The binder covered a patch of strands and an adjoining loop on a bacterial head-tail adaptor protein. The strands offered a mix of polar and hydrophobic side chains, while the loop carried two arginines and an isoleucine.

Target sequence: MLRSGDLNKLIDIQAQTKASDSMGGFTTTWTTLAANVAAAIWDATSNERNQANATTLIITHRVRIRYRSIFRSAWRLKFGNRYFSIVSVVNPGEKNEYLDLFCKEAA

Starting design, an 80-residue minibinder: SRRAAKAHLDEVLDNPSEMSAEELLRARRRAARLMGPDFDRFNREVGPEPYGSPGSLDAVMSAPELIKFFVRLAEWYNDQ

The predicted pose of the binder on its target:
């Protein structure tokens, strides 16, 4: 079991937002909501992948961050030049200590 | 009411890419009405940093700035 000191990677949390384009319409952009968030990152286990595949979801990584009361699965994570979409958000034991983010890495 | 305010904040945060800056400015004004004195207290306690400009109803803000503001406001309100 990892302790909070085991969060030794830095990630950015991003959301899509609407921006005006030069043609009078709108486009979406990724906005960093929180930068340099401490995280632990693991490859998904065989069990985690098998459970997701049974529901037609693909999981490549599990990412752990400190608890935040506001987190939406439509957001994404940026780790260097790597991007992770969120498949599910779990608050282990409802203890409000950490969030486990089950992710798919973008190709 | 508190329940109405939380519902409004969740609506904004669930669909941020669908709201223009003008729509988000209106949502900020509505948040102020629903939260009453708590909106003013947030602005006093949190200030403008690090998640964007303060929630002053006079501040003109871009959509990215407003979404950062709404995330911060919602997190603060849940902690109350």

The binder met this surface mainly with its first and fourth helices. Helix 1 ran from the target's R72 to Q16 and K18, and helix 4 from its T17 and T31, past L33 and W75, to the loop at R68, S69 and I70. All structures and outcomes here were computed, not measured. Each trial edited the parent, meaning the best binder so far, and was compared with it.

Trial 1 combined D14K and E75K. The binder's D14 had formed a salt bridge with the target's R72, while E75 had formed one with R68 and rested against I70. The variant was predicted to bind far worse and could not be placed reliably on the target. Both edits put a positive charge opposite an arginine, probably turning attraction into repulsion, though their shares could not be separated.

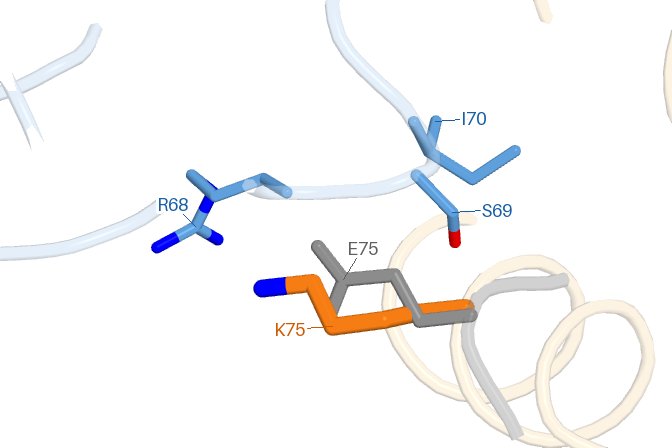
E75K overlaid on the earlier pose near R68, S69 and I70, with the old side chain gray, the new one orange and target residues blue. Only one of the repeated predictions is pictured each time, with dashes for its possible hydrogen bonds; a bond that most other predictions lack is treated as absent in the text.

Trial 2 made A74Q in helix 4, where the alanine had sat against the target's I70. Predicted binding was far worse, with no dependable pose. Alanine lets a helix approach a surface closely, and there may have been no room for glutamine.

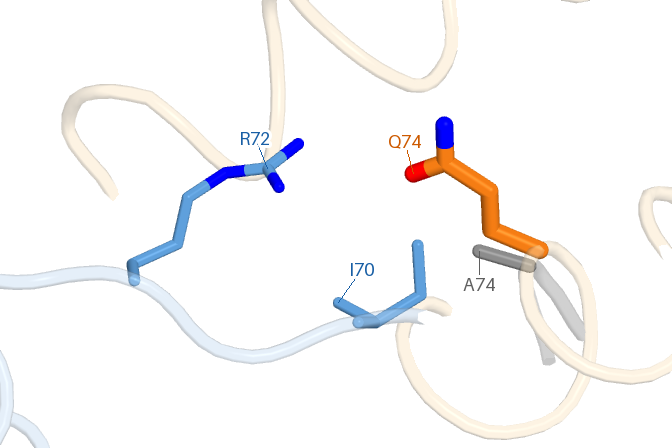
A74Q beside the target's I70 and R72.

In trial 3, P16Y replaced a helix 1 proline that had only grazed the target's Q16, T17 and K18. This design was predicted to bind better and became the parent. The tyrosine lay against the target's A15 and T17 and hydrogen-bonded to W75. The binder's L13 also gained contact with I70 and R72, while its S17 and S20 drew away from Q16 and F26. A longer side chain probably reached surface that proline could not.

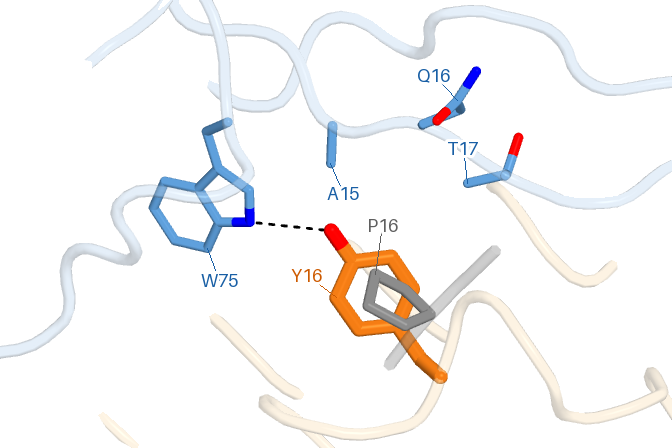
P16Y with the target's A15, Q16, T17 and W75.

Trial 4 tried A74R, again changing the alanine against the target's I70. The variant was predicted to bind far worse, and its placement was uncertain. Arginine brought positive charge near the target's R72, but since neutral glutamine had fared similarly, crowding was the simplest shared explanation.

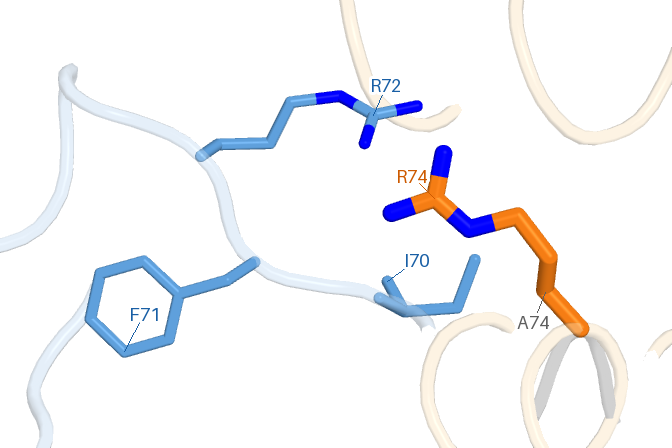
A74R overlaid on the earlier pose near the target's I70, F71 and R72.

Trial 5 paired S17D with E75S. The binder's S17 had only brushed the target's Q16 and K18, whereas E75 had bridged to R68 and leaned on I70. The pair was predicted to bind worse. D17 remained as peripheral as the serine, and S75 made just faint contact with S69 and I70. The missing salt bridge and packing were the likelier cause, although neither edit was tested alone.

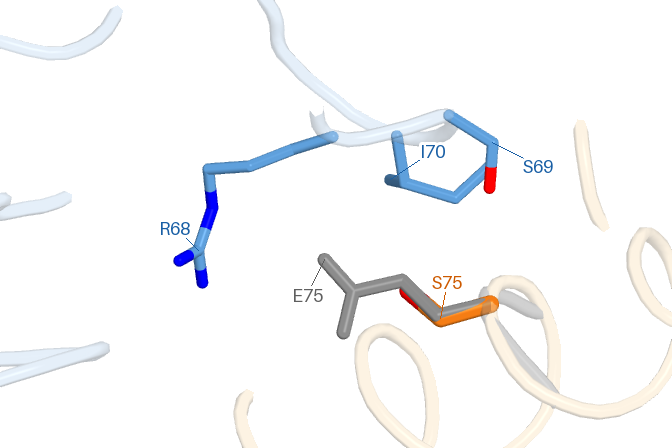
E75S beside the target's R68, S69 and I70.

D14L and E75K came together in trial 6, replacing the acidic partners of the target's R72 and R68. Binding was predicted to be far worse, and no reliable complex emerged. Unlike the lysine in trial 1, leucine would not repel R72, but it could not form a salt bridge either. Giving up both charge pairs was probably costly in each case.

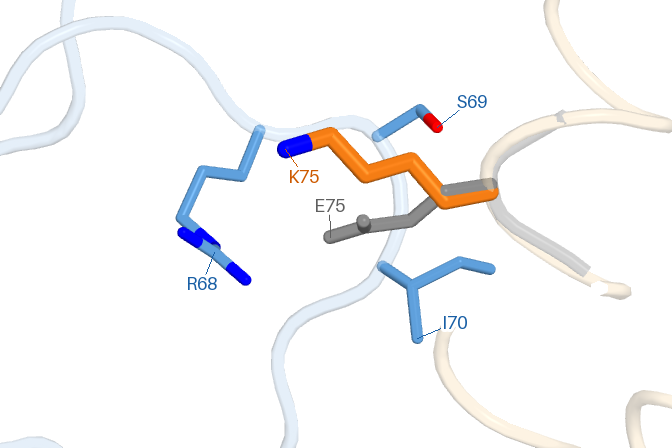
E75K overlaid on the earlier pose near the target's R68, S69 and I70.

Trial 7 introduced N78T near the end of helix 4, where the asparagine had rested against the target's S69. The prediction was for better binding, and this became the parent, carrying Y16 and T78. Threonine kept the contact, and the neighboring binder residue D79 gained a hydrogen bond to S69. Its compact, branched shape may have seated the helix end more snugly.

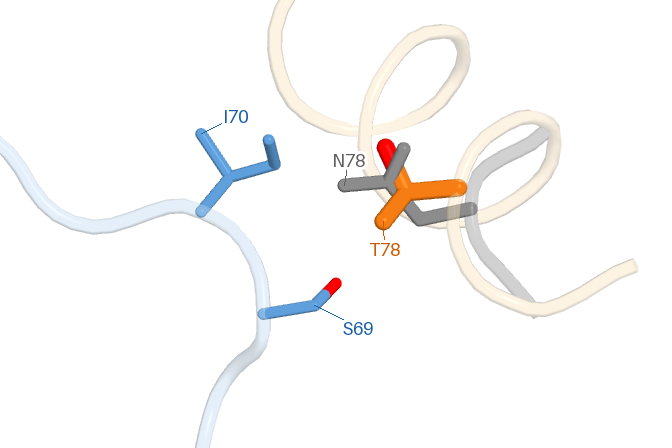
N78T beside the target's S69 and I70.

Trial 8 made G55E in a binder loop that had no lasting contact with the target. The variant was predicted to bind about as well as the parent and was not kept. The glutamate also stayed clear of the target, so its charge presumably had nothing to pair with.

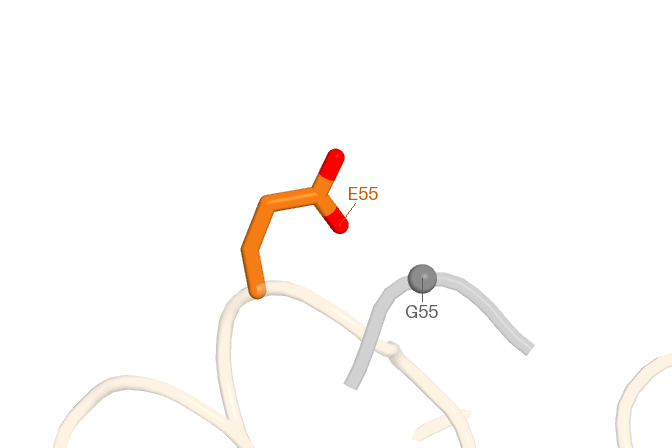
G55E, with the old binder overlaid on the new pose and no target residue close enough to draw.

Trial 9 combined L13T and T78S. The binder's L13 had nestled against the target's I70 and R72, and T78 against S69. Together the edits were predicted to make binding far worse. T13 hydrogen-bonded to R72 in place of the leucine's packing, S78 only skimmed S69 and I70, and the binder's D10 lost its salt bridge to R72. Both edits removed nonpolar bulk, and one new hydrogen bond apparently did not make up for the losses.

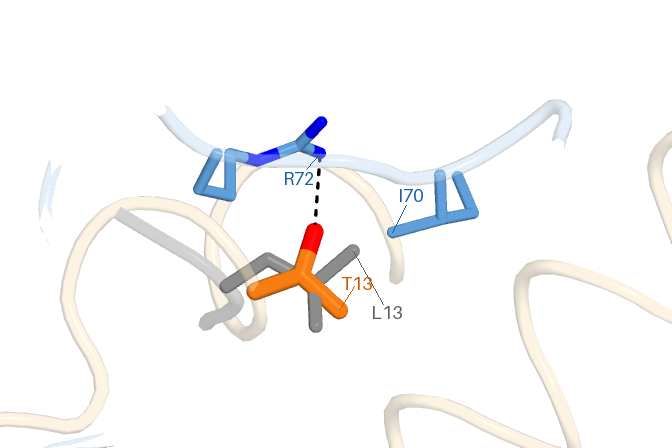
L13T beside the target's I70 and R72.

In trial 10, D38A changed a helix 3 residue with no persistent target contact. The design was predicted to bind far worse and had no trustworthy pose. The interface contacts did not explain this, though the aspartate may have supported the binder's own fold.

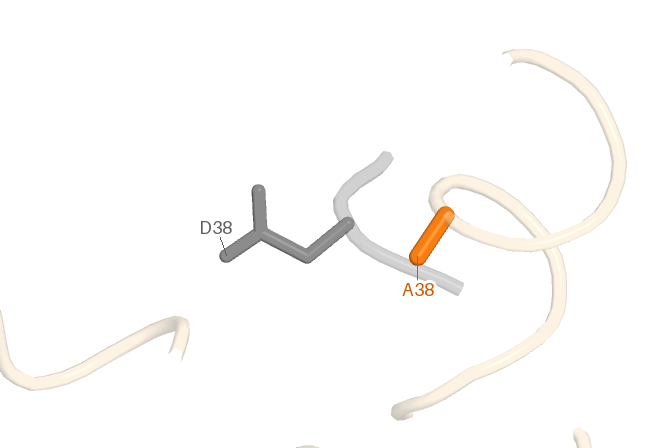
D38A overlaid on the earlier pose, with no target residue close enough to draw.

Trial 11 brought in L13R and S17E. The leucine had lain against the target's I70 and R72, and the serine had lightly touched Q16 and K18. Far worse binding was predicted, with no clear placement on the target. Replacing a hydrophobic contact with a positive charge beside R72 was a plausible cause, but a contribution from S17E could not be excluded.

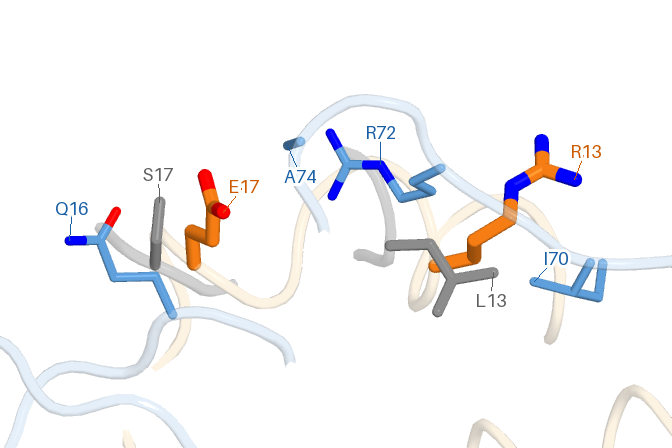
L13R and S17E with the target's Q16, I70, R72 and A74.

Trial 12 joined L25N to I67V. The binder's L25, in helix 2, had made no regular target contact, while I67, in helix 4, had pressed against the target's T17. This combination was predicted to bind far worse, and its pose was unreliable. One edit made a hydrophobic residue polar and the other trimmed an interface side chain, and this trial alone could not tell their effects apart.

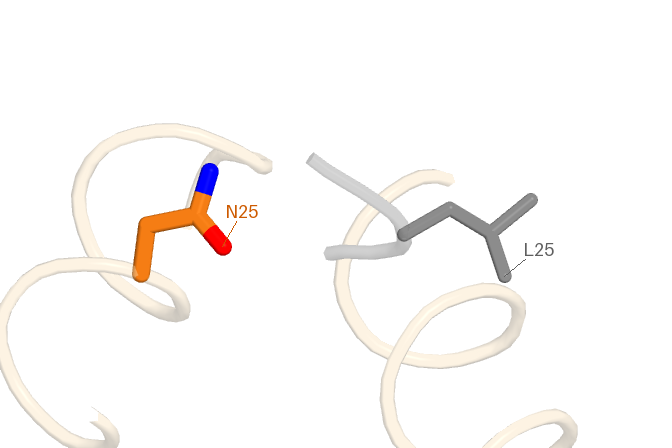
L25N overlaid on the earlier pose, with no target residue close enough to draw.

Trial 13 tested L25N by itself, at that same position away from the interface. It too was predicted to bind far worse. N25 made no steady contact, yet the pose shifted and the binder's L13 came away from the target's I70. The leucine may have helped hold the helices in register. This edit was enough to account for the preceding result.

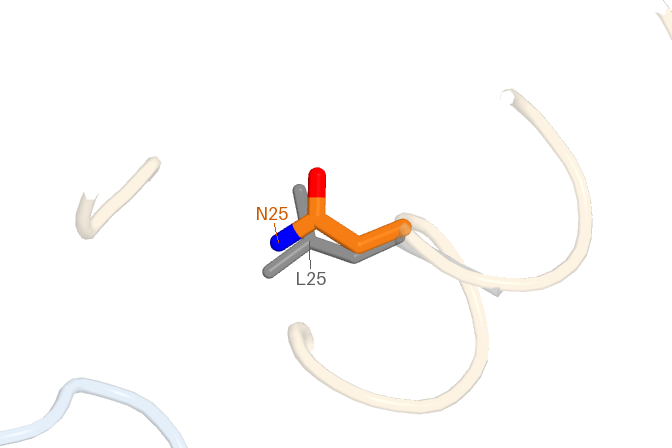
L25N, with the old binder overlaid on the new pose and no target residue close enough to draw.

Trial 14 made D10Q in helix 1, where the aspartate had formed a salt bridge with the target's R72. The variant was predicted to bind worse. Glutamine still hydrogen-bonded to R72, which suggested that the negative charge mattered beyond simply offering the arginine a polar partner.

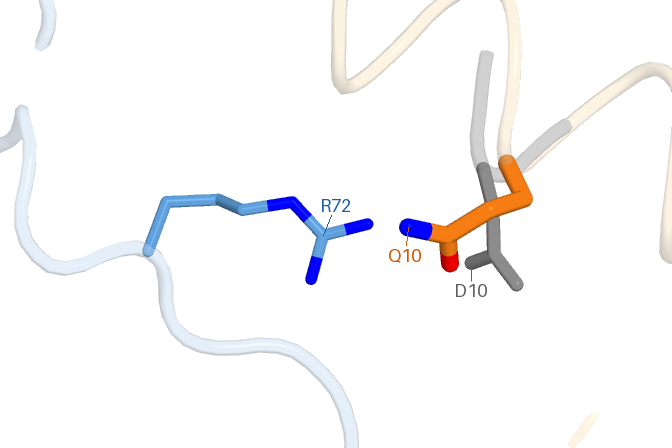
D10Q beside the target's R72.

Trial 15 combined D10Q with D79T, altering both that salt bridge to R72 and the aspartate hydrogen-bonded to the target's S69. Predicted binding was far worse. Q10 now scarcely reached R72, T79 had no stable contact, and the binder's L13 lost its hold on R72. T78 exchanged its packing against S69 for a hydrogen bond. The drop exceeded that of D10Q alone, so D79T probably added to the cost.

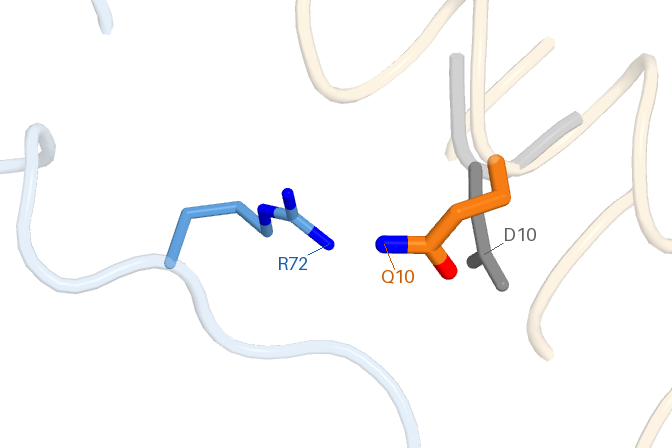
D10Q and the target's R72.

In trial 16, I67Y accompanied E75K. The isoleucine had touched the target's T17, and the glutamate had engaged R68 and I70. The design was predicted to bind worse. Y67 spread across the target's A15, T17, L33 and W75 and hydrogen-bonded to W75, while K75 kept contact with I70 but lost the salt bridge.

Helix 1 adjusted as well. The binder's Y16 left A15 and W75 for the target's Q16, S17 gained a backbone hydrogen bond to K18, and L13 parted from I70. The two tyrosines may have competed for one patch, and the charge reversal probably hurt, so the many new contacts brought no net benefit.

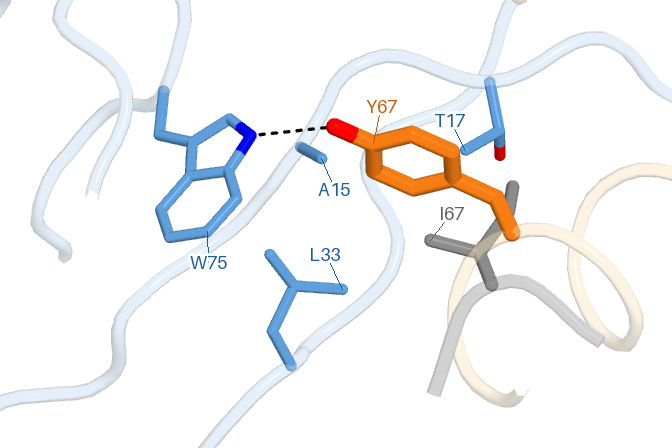
I67Y with the target's A15, T17, L33 and W75.

Trial 17 combined Y16M and I67V. The tyrosine had touched the target's A15 and hydrogen-bonded to W75, and the isoleucine had contacted T17. This pair was predicted to bind better and became the parent. M16 settled against W75, while V67 made only light contact with A15, T17 and L33. The binder's S17 and S20 regained their contacts with Q16 and F26. Slimmer side chains may have let the helices sit more comfortably, but neither edit could be credited alone.

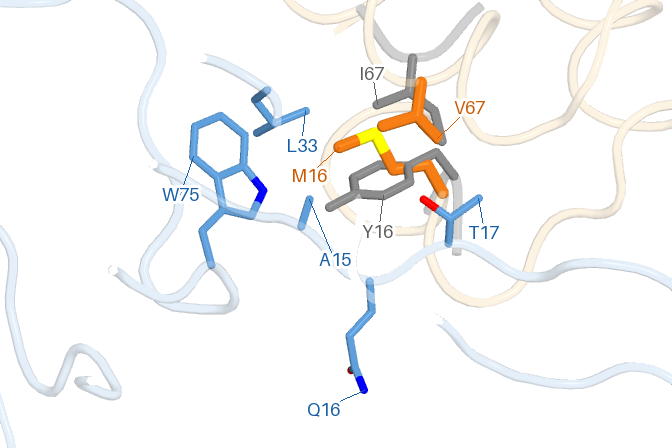
Y16M and I67V with the target's A15, Q16, T17, L33 and W75.

Trial 18 made D79N, changing the aspartate hydrogen-bonded to the target's S69. Predicted binding was essentially unchanged, and the parent stayed. Asparagine preserved the hydrogen bond, suggesting that this neutral serine, unlike R72, did not need a charged partner.

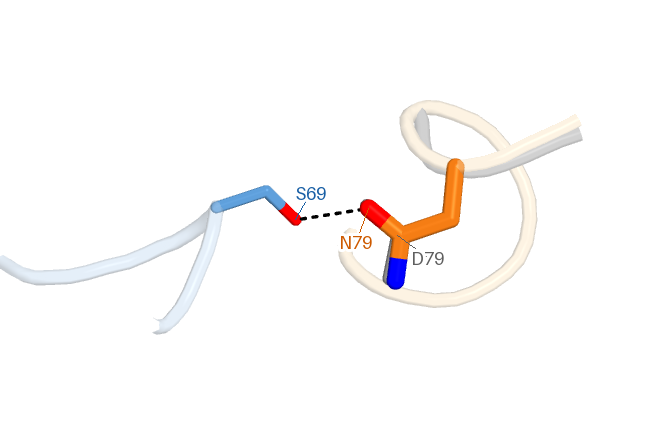
D79N beside the target's S69.

Trial 19 made V60G at a binder loop position with no sustained target contact. The variant was predicted to bind much like the parent and was not carried forward. Glycine stayed off the target too, and the loop apparently tolerated losing the side chain.

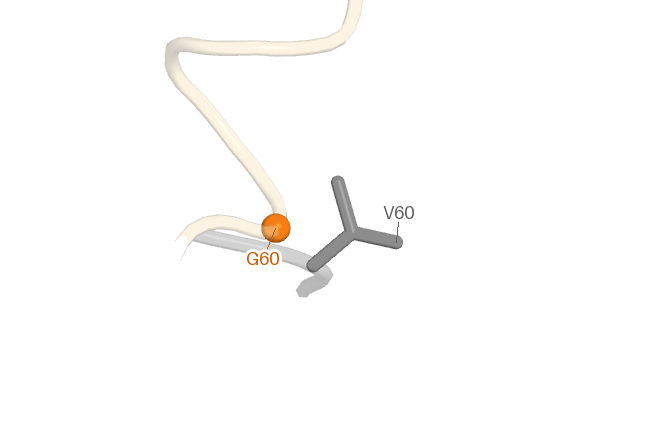
V60G, with no target residue close enough to draw.

The best design overall was the one from trial 17, which differed from the start by P16M, I67V and N78T. It was predicted to bind far better than the starting design, with a confidently modelled interface.

Final design: SRRAAKAHLDEVLDNMSEMSAEELLRARRRAARLMGPDFDRFNREVGPEPYGSPGSLDAVMSAPELVKFFVRLAEWYTDQ

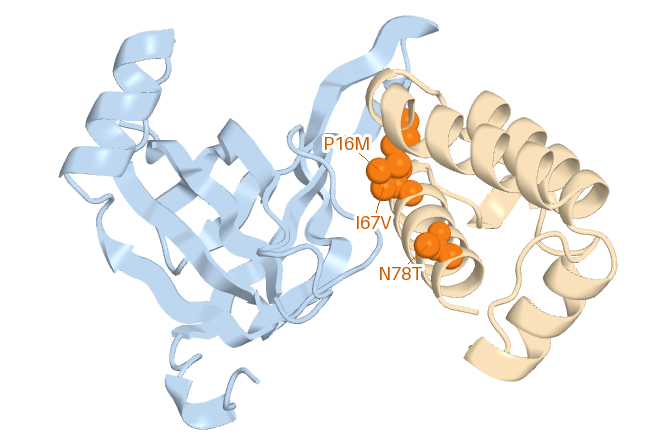
The final complex, with the target pale blue, the binder pale orange and side chains that differ from the start as orange spheres.

Along the target's loop, the predictions favored acidic partners for the arginines: the binder's D10 and D14 for R72, and E75 for R68. The evidence was cleanest for D10, since the other two were changed only alongside other edits. The target's I70 was best met by hydrophobic L13 and small A74. Its S69 suited a compact threonine at binder position 78 and a hydrogen-bonding aspartate or asparagine at 79.

On the strands, the predictions favored moderately sized hydrophobic side chains, with the binder's M16 and V71 against W75 and V67 nearby. The binder's P64, K68, S17, E18 and S20 completed the contact with this surface. The changes to avoid were removing or reversing the acidic charges facing the arginines, enlarging position 74, and probably making position 13 polar or placing tyrosines at both 16 and 67. The predictions also favored keeping the binder's L25 and D38, even though neither steadily touched the target.